# Refining a minibinder against a DUF1805 protein

The target is a DUF1805 domain-containing protein from a Bdellovibrionales bacterium; the sequence used may be just one domain of it. Its binding site spans several strands, their neighboring loops and a short helical stretch, mixing hydrophobic and charged side chains.

All structures and outcomes below were computed by a structural model, so they are plausible predictions that no experiment has checked.

Target sequence: MTLNGYEKMRLDLAMPLLIIRGKRGFVSNPYMNASVCSRKTKEACAIVAGEIHSHHEMIEAKVIEVSDTARALGVRVGMTGGEALARFK

Starting design: MKRFLANADDIKDIFLEIIKALEKQAPDDEELRKLAEELKEFVDGFDPDKDLDEFADKFGSYVMEIMYRISRKRRKAEQ

The 79-residue minibinder met the target mainly through its first and third helices. Each candidate made substitutions in the baseline, the best binder design up to that point.

## Leucine 5 to lysine, glycine 60 to leucine, serine 71 to histidine

The binder's Leu5 had no lasting target contact, Gly60 grazed target Tyr31, Met32 and Val36, and Ser71 hydrogen-bonded to target Glu7 and Arg21. The candidate ranked lower than the starting design and was dropped.

In a shifted pose, Lys5 stayed off the target, Leu60 rested on target Met32, and His71 lay against target Glu7 and Met9. The new packing may not have repaid the lost hydrogen bonds.

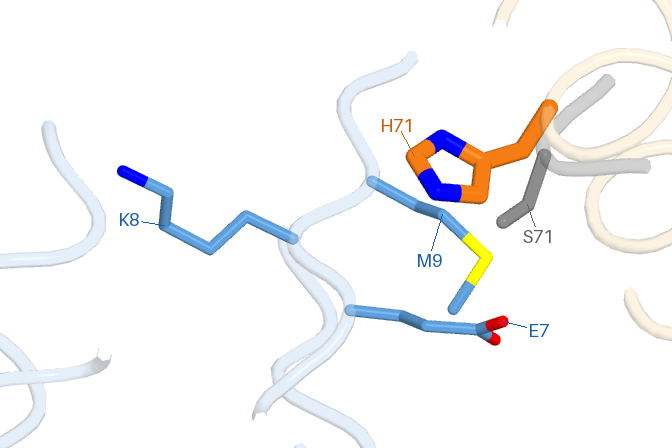
Serine 71 to histidine near target Glu7, Lys8 and Met9, with the old binder overlaid on the new pose (old side chain gray, new orange, target blue). Dashes in these pictures mark polar contacts in a single prediction; the discussion ignores those that don't recur across predictions.

## Glycine 60 to phenylalanine, tyrosine 68 to threonine, serine 71 to histidine

Gly60 and Ser71 began as above, while Tyr68 lay against target Arg21, Thr41 and Glu43, hydrogen-bonding to the latter two. Predicted binding was stronger, and all three substitutions entered the baseline.

The binder shifted, and Phe60 nestled among target Phe26, Met32, Val36, Cys37, Lys40 and Thr41. Thr68 hydrogen-bonded to target Arg21, and His71 to the backbone of target Lys8. The ring plausibly filled space that glycine left empty, although its effect was not isolated.

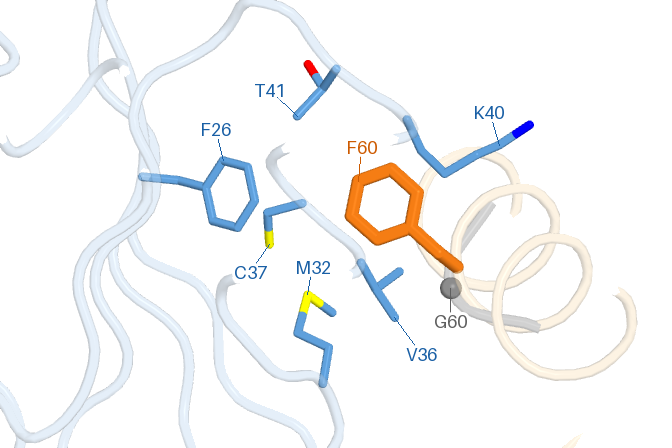
Glycine 60 to phenylalanine among target Phe26, Met32, Val36, Cys37, Lys40 and Thr41, with the old binder overlaid on the new pose.

## Methionine 64 to glutamine

Met64, in the third helix, sat against target Ile19 and Phe26. This candidate scored far below the baseline and was discarded.

Gln64 reached the same residues plus target Val36, but the pose moved and the binder's Phe60 lost target Phe26. Burying a polar amide among hydrophobic groups probably cost its bonds to water without replacing them.

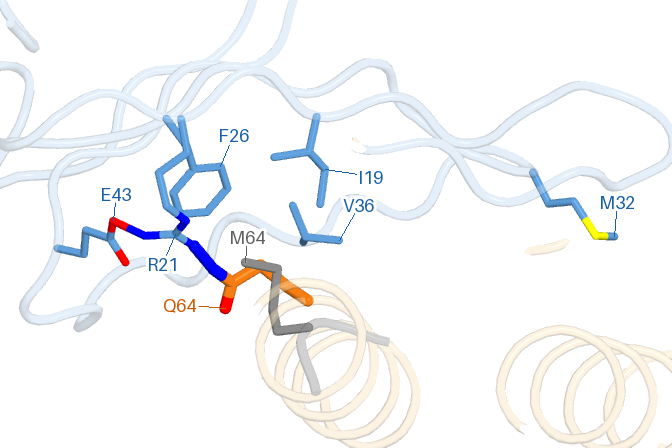
Glutamine replacing methionine 64, with target Ile19, Arg21, Phe26, Met32, Val36 and Glu43.

## Lysine 58 to aspartate

Lys58, also in the third helix, had no persistent contact with the target. The candidate was expected to be a stronger binder and became the baseline.

Asp58 formed a salt bridge with target Lys40, and the pose shifted so that the binder's Met1 met target Pro30 and Tyr31. Reversing the charge likely suited this positive patch of the target.

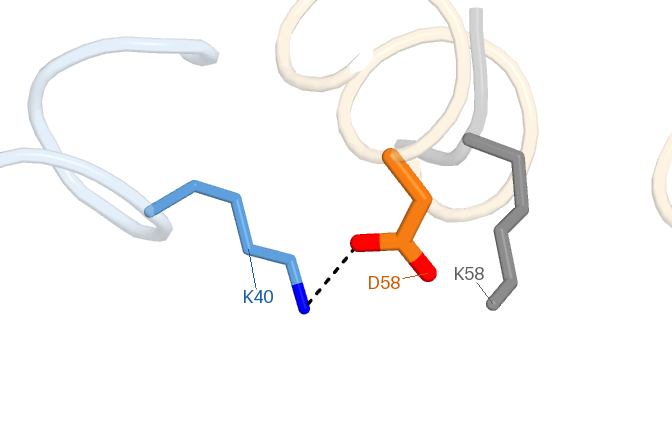
Lysine 58 to aspartate beside target Lys40.

## Methionine 1 to histidine, glutamine 25 to glutamate, serine 61 to alanine, histidine 71 to tyrosine

Met1 lay on target Tyr31, its backbone bonding to target Pro30 and Asn33. Gln25 hydrogen-bonded to the target backbone at Arg10 and Asp12, Ser61 touched target Lys40, and His71 covered target Glu7 and Met9. The candidate ranked about level, leaving the baseline unchanged.

His1 kept only a bond to target Asn33, Glu25 approached the like-charged target Asp12, and Ala61 preserved serine's contact. Tyr71 bonded to the backbone of target Arg10, and the binder's Glu54 paired with target Arg39. Gains and losses may have canceled.

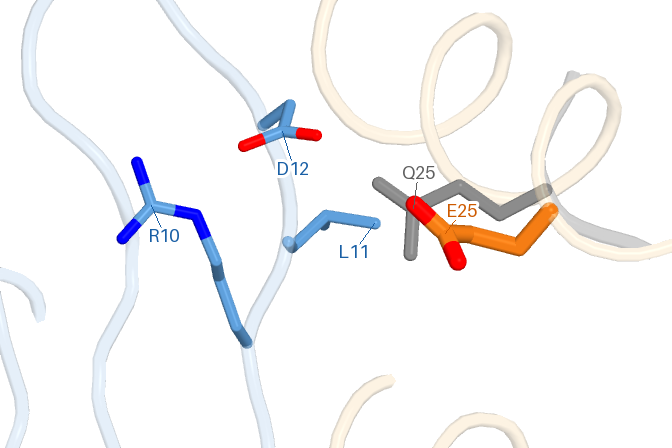
Glutamine 25 to glutamate near target Arg10, Leu11 and Asp12.

## Glutamate 54 to aspartate

Glu54 only brushed target Arg39. With aspartate, predicted binding was weaker, so glutamate stayed.

Asp54 gained a salt bridge to target Lys40, but the binder lost Met1's backbone bond to target Pro30 and Arg75's bridge to target Glu7. Those distant losses may have outweighed the gain; the contacts did not reveal why they occurred.

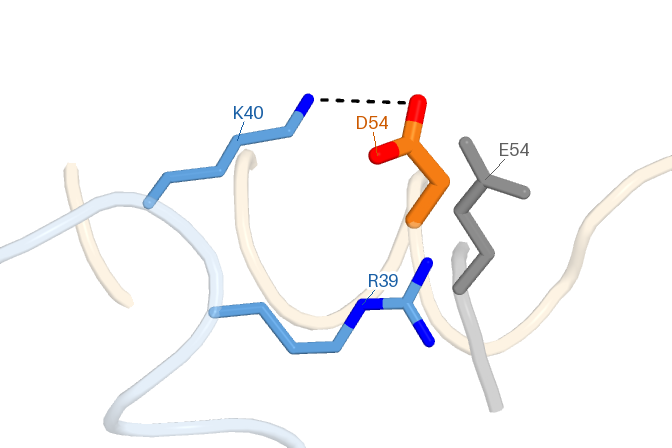
Aspartate replacing glutamate 54, with target Arg39 and Lys40.

## Methionine 1 to isoleucine, glutamate 17 to phenylalanine, aspartate 57 to proline, arginine 72 to tyrosine

Met1 held the target's Pro30 loop, and Glu17 skimmed target Leu13. Asp57 hydrogen-bonded to target Ser35 and paired with target Arg39, while Arg72 paired with target Glu7. The candidate ranked much lower and was set aside.

Ile1 moved to target Ile64, Phe17 leaned on target Leu13, and Tyr72 lost contact. Pro57 touched target Val36 and Arg39 without polar bonds. Losing two salt bridges probably hurt, and proline may have strained the helix.

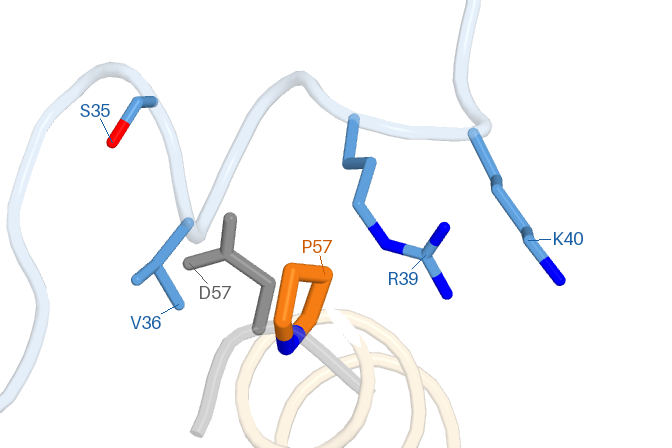
Aspartate 57 to proline beside target Ser35, Val36, Arg39 and Lys40.

## Lysine 2 to asparagine

Lys2, in the binder's opening loop, made glancing contact with target Asn33. The ranking was essentially unchanged, and lysine was retained.

Asn2 merely grazed target Pro30, Tyr31 and Asn33, suggesting that neither side chain contributed much. The binder's Arg75 again lost target Glu7, so that bridge seemed dispensable.

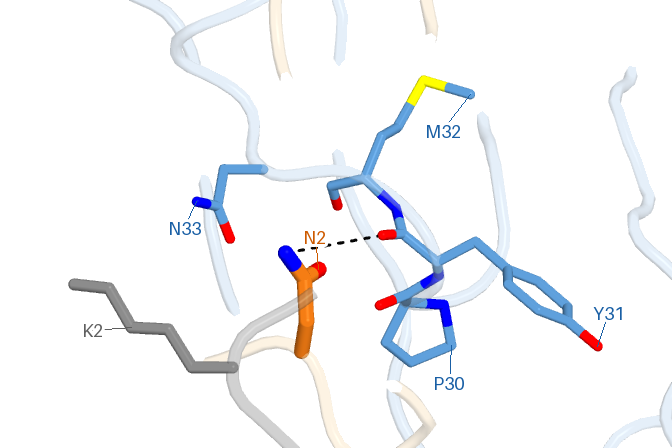
Lysine 2 to asparagine near target Pro30, Tyr31, Met32 and Asn33.

## Leucine 22 to tryptophan, methionine 67 to tyrosine, histidine 71 to tyrosine

Leu22 touched target Leu11, Met67 spread across target Met9, Arg10, Leu11, Leu17 and Ile19, and His71 met target Glu7 and Met9. The candidate scored far below the baseline and went no further.

No reliable complex was predicted. Because Tyr71 had appeared earlier without a net loss, crowding by Trp22 or Tyr67 was the likelier cause.

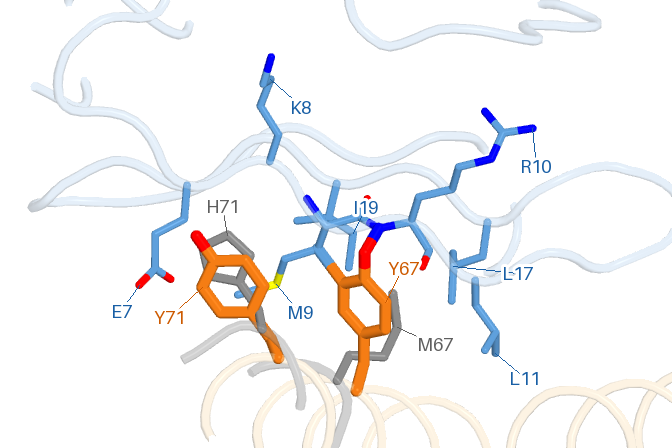
Methionine 67 and histidine 71 changed to tyrosine, with target Glu7 through Leu11, Leu17 and Ile19.

## Alanine 21 to glutamine, valine 63 to isoleucine, methionine 64 to phenylalanine, arginine 72 to glutamine

Ala21 fitted against target Leu11 and Leu13, and Val63 grazed target Leu17. Met64 contacted target Ile19, Phe26 and Met32, and Arg72 bridged to target Glu7. Predicted binding was much weaker, and the baseline stood.

Gln21 turned to target Asp12 and Leu13, Ile63 changed little, and Phe64 reached target Arg21 and Thr41 but left Met32. Gln72 made no lasting contact, and the binder's Met1 lost target Pro30 and Tyr31. Added bulk and the missing salt bridge could each have contributed.

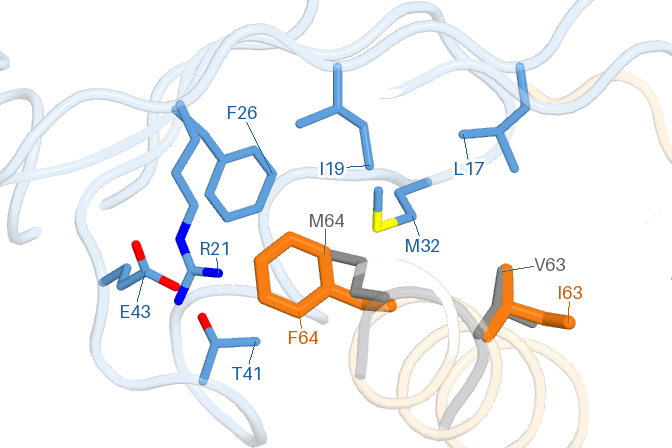
Methionine 64 to phenylalanine and valine 63 to isoleucine, with target Leu17, Ile19, Arg21, Phe26, Met32, Thr41 and Glu43.

## Methionine 1 to phenylalanine, phenylalanine 4 to histidine, alanine 6 to methionine, methionine 64 to leucine

Met1 engaged target Pro30, Tyr31 and Asn33, Phe4 touched target Pro30, and Ala6 had no stable contact. Met64 lay on target Ile19, Phe26 and Met32. The candidate ranked higher, and all four substitutions were carried forward.

Phe1 kept the backbone bond to target Pro30 and rested on target Tyr31, Leu64 settled against target Arg21 and Phe26, and neither His4 nor Met6 held the target. Aromatic packing or leucine's compact shape may have helped, but the contacts did not clearly explain the gain.

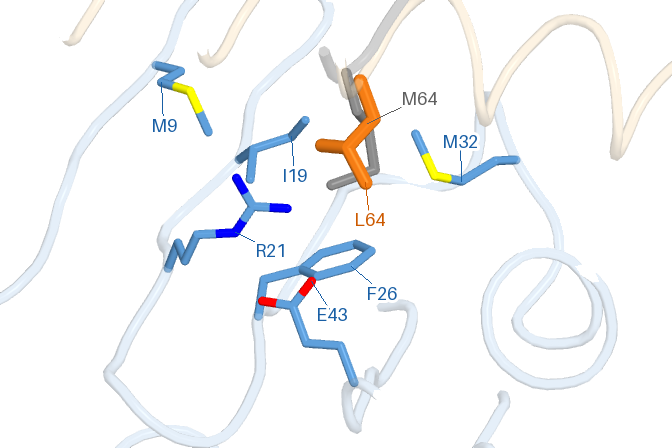
Leucine replacing methionine 64, with target Met9, Ile19, Arg21, Phe26, Met32 and Glu43.

## Glutamine 25 to glutamate, glutamate 54 to valine, aspartate 57 to glutamate, threonine 68 to valine

Gln25 bonded to the backbone of target Arg10, and Glu54 brushed target Arg39. Asp57 engaged target Ser35, Val36 and Arg39, and Thr68 hydrogen-bonded to target Arg21. The candidate was expected to be a weaker binder and was not kept.

Glu25 lost its bond and sat near target Asp12, while Val54 remained marginal. Glu57 kept its polar partners but left target Val36, and Val68 only packed against target Met9 and Arg21. Two lost hydrogen bonds and charge repulsion were plausible costs.

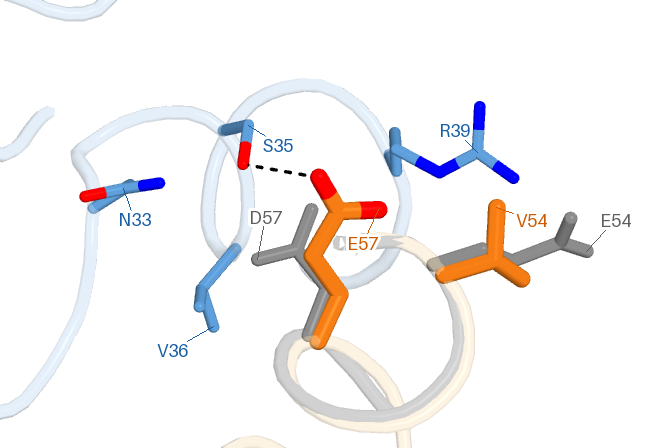
Aspartate 57 to glutamate and glutamate 54 to valine near target Asn33, Ser35, Val36 and Arg39.

## Leucine 22 to phenylalanine, aspartate 57 to glutamine, phenylalanine 60 to tryptophan, leucine 64 to alanine

Leu22 met target Leu11, and Asp57 paired with target Arg39. Phe60 by then lay on target Leu17, Tyr31 and Met32, and Leu64 on target Arg21 and Phe26. This combination ranked far lower and was dropped.

The model could not place the binder with confidence. Larger rings, a lost charge or a cavity at position 64 could each have been responsible.

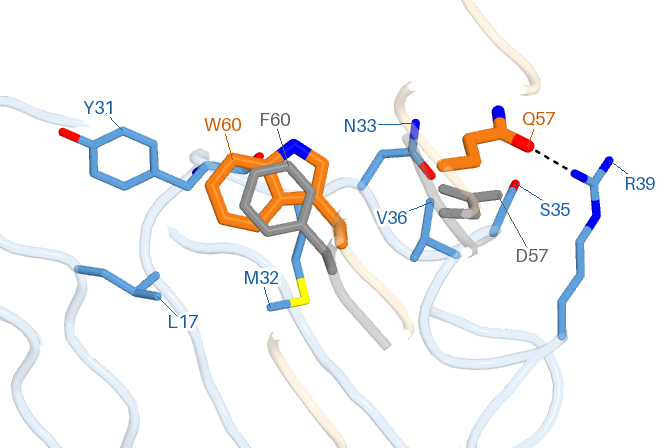
Aspartate 57 to glutamine and phenylalanine 60 to tryptophan, with target Leu17, Tyr31, Met32, Asn33, Ser35, Val36 and Arg39.

## Aspartate 51 to proline, aspartate 57 to glutamate, phenylalanine 60 to isoleucine

Asp51 sat in a loop without lasting target contact. Asp57 held target Ser35 and Arg39, and Phe60 covered target Leu17, Tyr31 and Met32. The candidate scored far below the baseline, which remained in place.

Pro51 stayed off the target, and Glu57 kept the salt bridge but lost target Ser35. Ile60 reached only target Met32 and Val36, suggesting that it could not cover the ring's footprint.

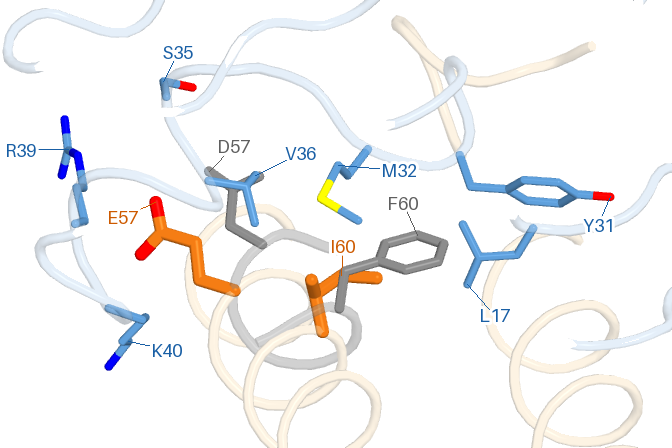
Aspartate 57 to glutamate and phenylalanine 60 to isoleucine, with target Leu17, Tyr31, Met32, Ser35, Val36, Arg39 and Lys40.

## Phenylalanine 1 to isoleucine, alanine 21 to serine, leucine 22 to methionine, leucine 64 to lysine

Phe1 engaged target Pro30 and Tyr31, Ala21 and Leu22 shared target Leu11, and Leu64 touched target Arg21 and Phe26. Predicted binding was far weaker, and none of these substitutions was adopted.

No dependable pose emerged. Lys64 was a reasonable suspect, since it would bring a positive charge to a hydrophobic patch beside target Arg21.

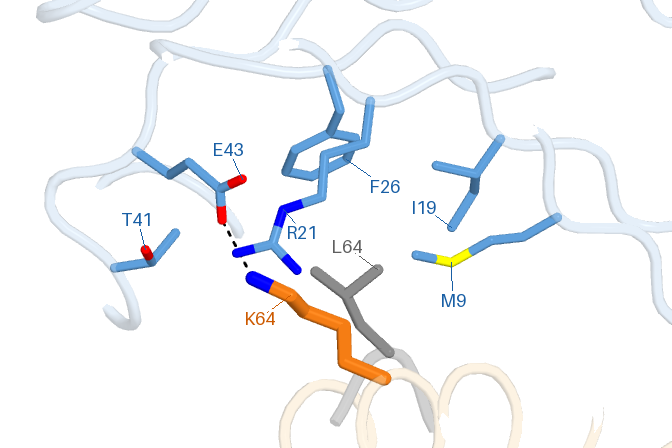
Leucine 64 to lysine, with target Met9, Ile19, Arg21, Phe26, Thr41 and Glu43.

## Arginine 3 to asparagine, isoleucine 18 to valine, phenylalanine 60 to valine, leucine 64 to phenylalanine

Arg3 skimmed target Tyr31 and Asn33, and Ile18 rested on target Leu13 and Tyr31. Phe60 contacted target Leu17, Tyr31 and Met32, and Leu64 target Arg21 and Phe26. The candidate ranked much lower and was discarded.

Asn3 lost contact, Val18 traded target Tyr31 for Leu11, and Val60 touched only target Val36. Phe64 added target Met9 and Ile19, while the binder's Asp57 lost target Ser35 and Val36. A ring at 64 apparently could not make up for the losses around 60.

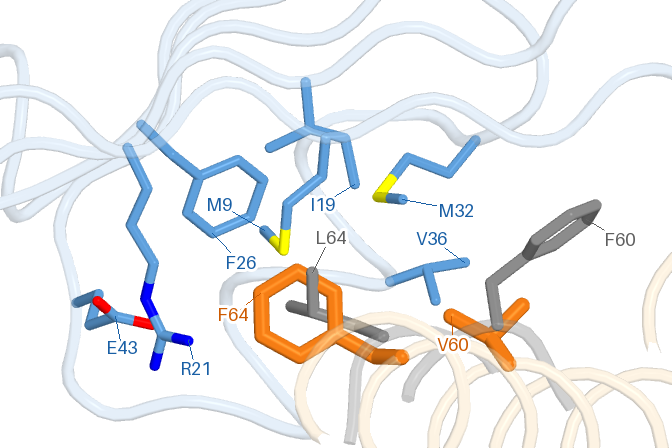
Leucine 64 to phenylalanine and phenylalanine 60 to valine, with target Met9, Ile19, Arg21, Phe26, Met32, Val36 and Glu43.

## The resulting design

The best design carried Phe1, His4, Met6, Asp58, Phe60, Leu64, Thr68 and His71. It ranked far higher than the starting design, and its interface was predicted with confidence.

Final design: FKRHLMNADDIKDIFLEIIKALEKQAPDDEELRKLAEELKEFVDGFDPDKDLDEFADDFFSYVLEIMTRIHRKRRKAEQ

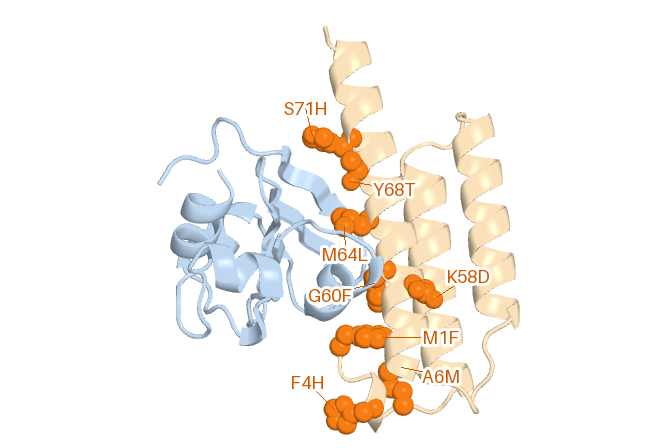
The final complex, with the target pale blue, the binder pale orange and side chains that differ from the start as orange spheres.

## What the target wants from a binder

The predictions favored a hydrophobic center on the binder's third helix: phenylalanine at 60 against target Leu17, Tyr31 and Met32, leucine or methionine at 64 against target Phe26, and methionine at 67 across the target's strands. In the first helix, Ile18, Ala21 and Leu22 covered target Leu11 and Leu13, while Phe1 in the opening loop held target Pro30 and Tyr31.

Around that center, they favored complementary polar groups: aspartates at 57 and 58 facing target Arg39 and Lys40, Arg72 and His71 by target Glu7, Thr68 bonding to target Arg21, and neutral Gln25 along the target backbone.

The clearest thing to avoid was polar glutamine at 64; shortening Glu54 to aspartate also ranked lower. Candidates that replaced Phe60, put phenylalanine, alanine or lysine at 64, added rings at 22 or 67, or removed the charge at 57 or 72 all ranked far lower, though those substitutions always came with others.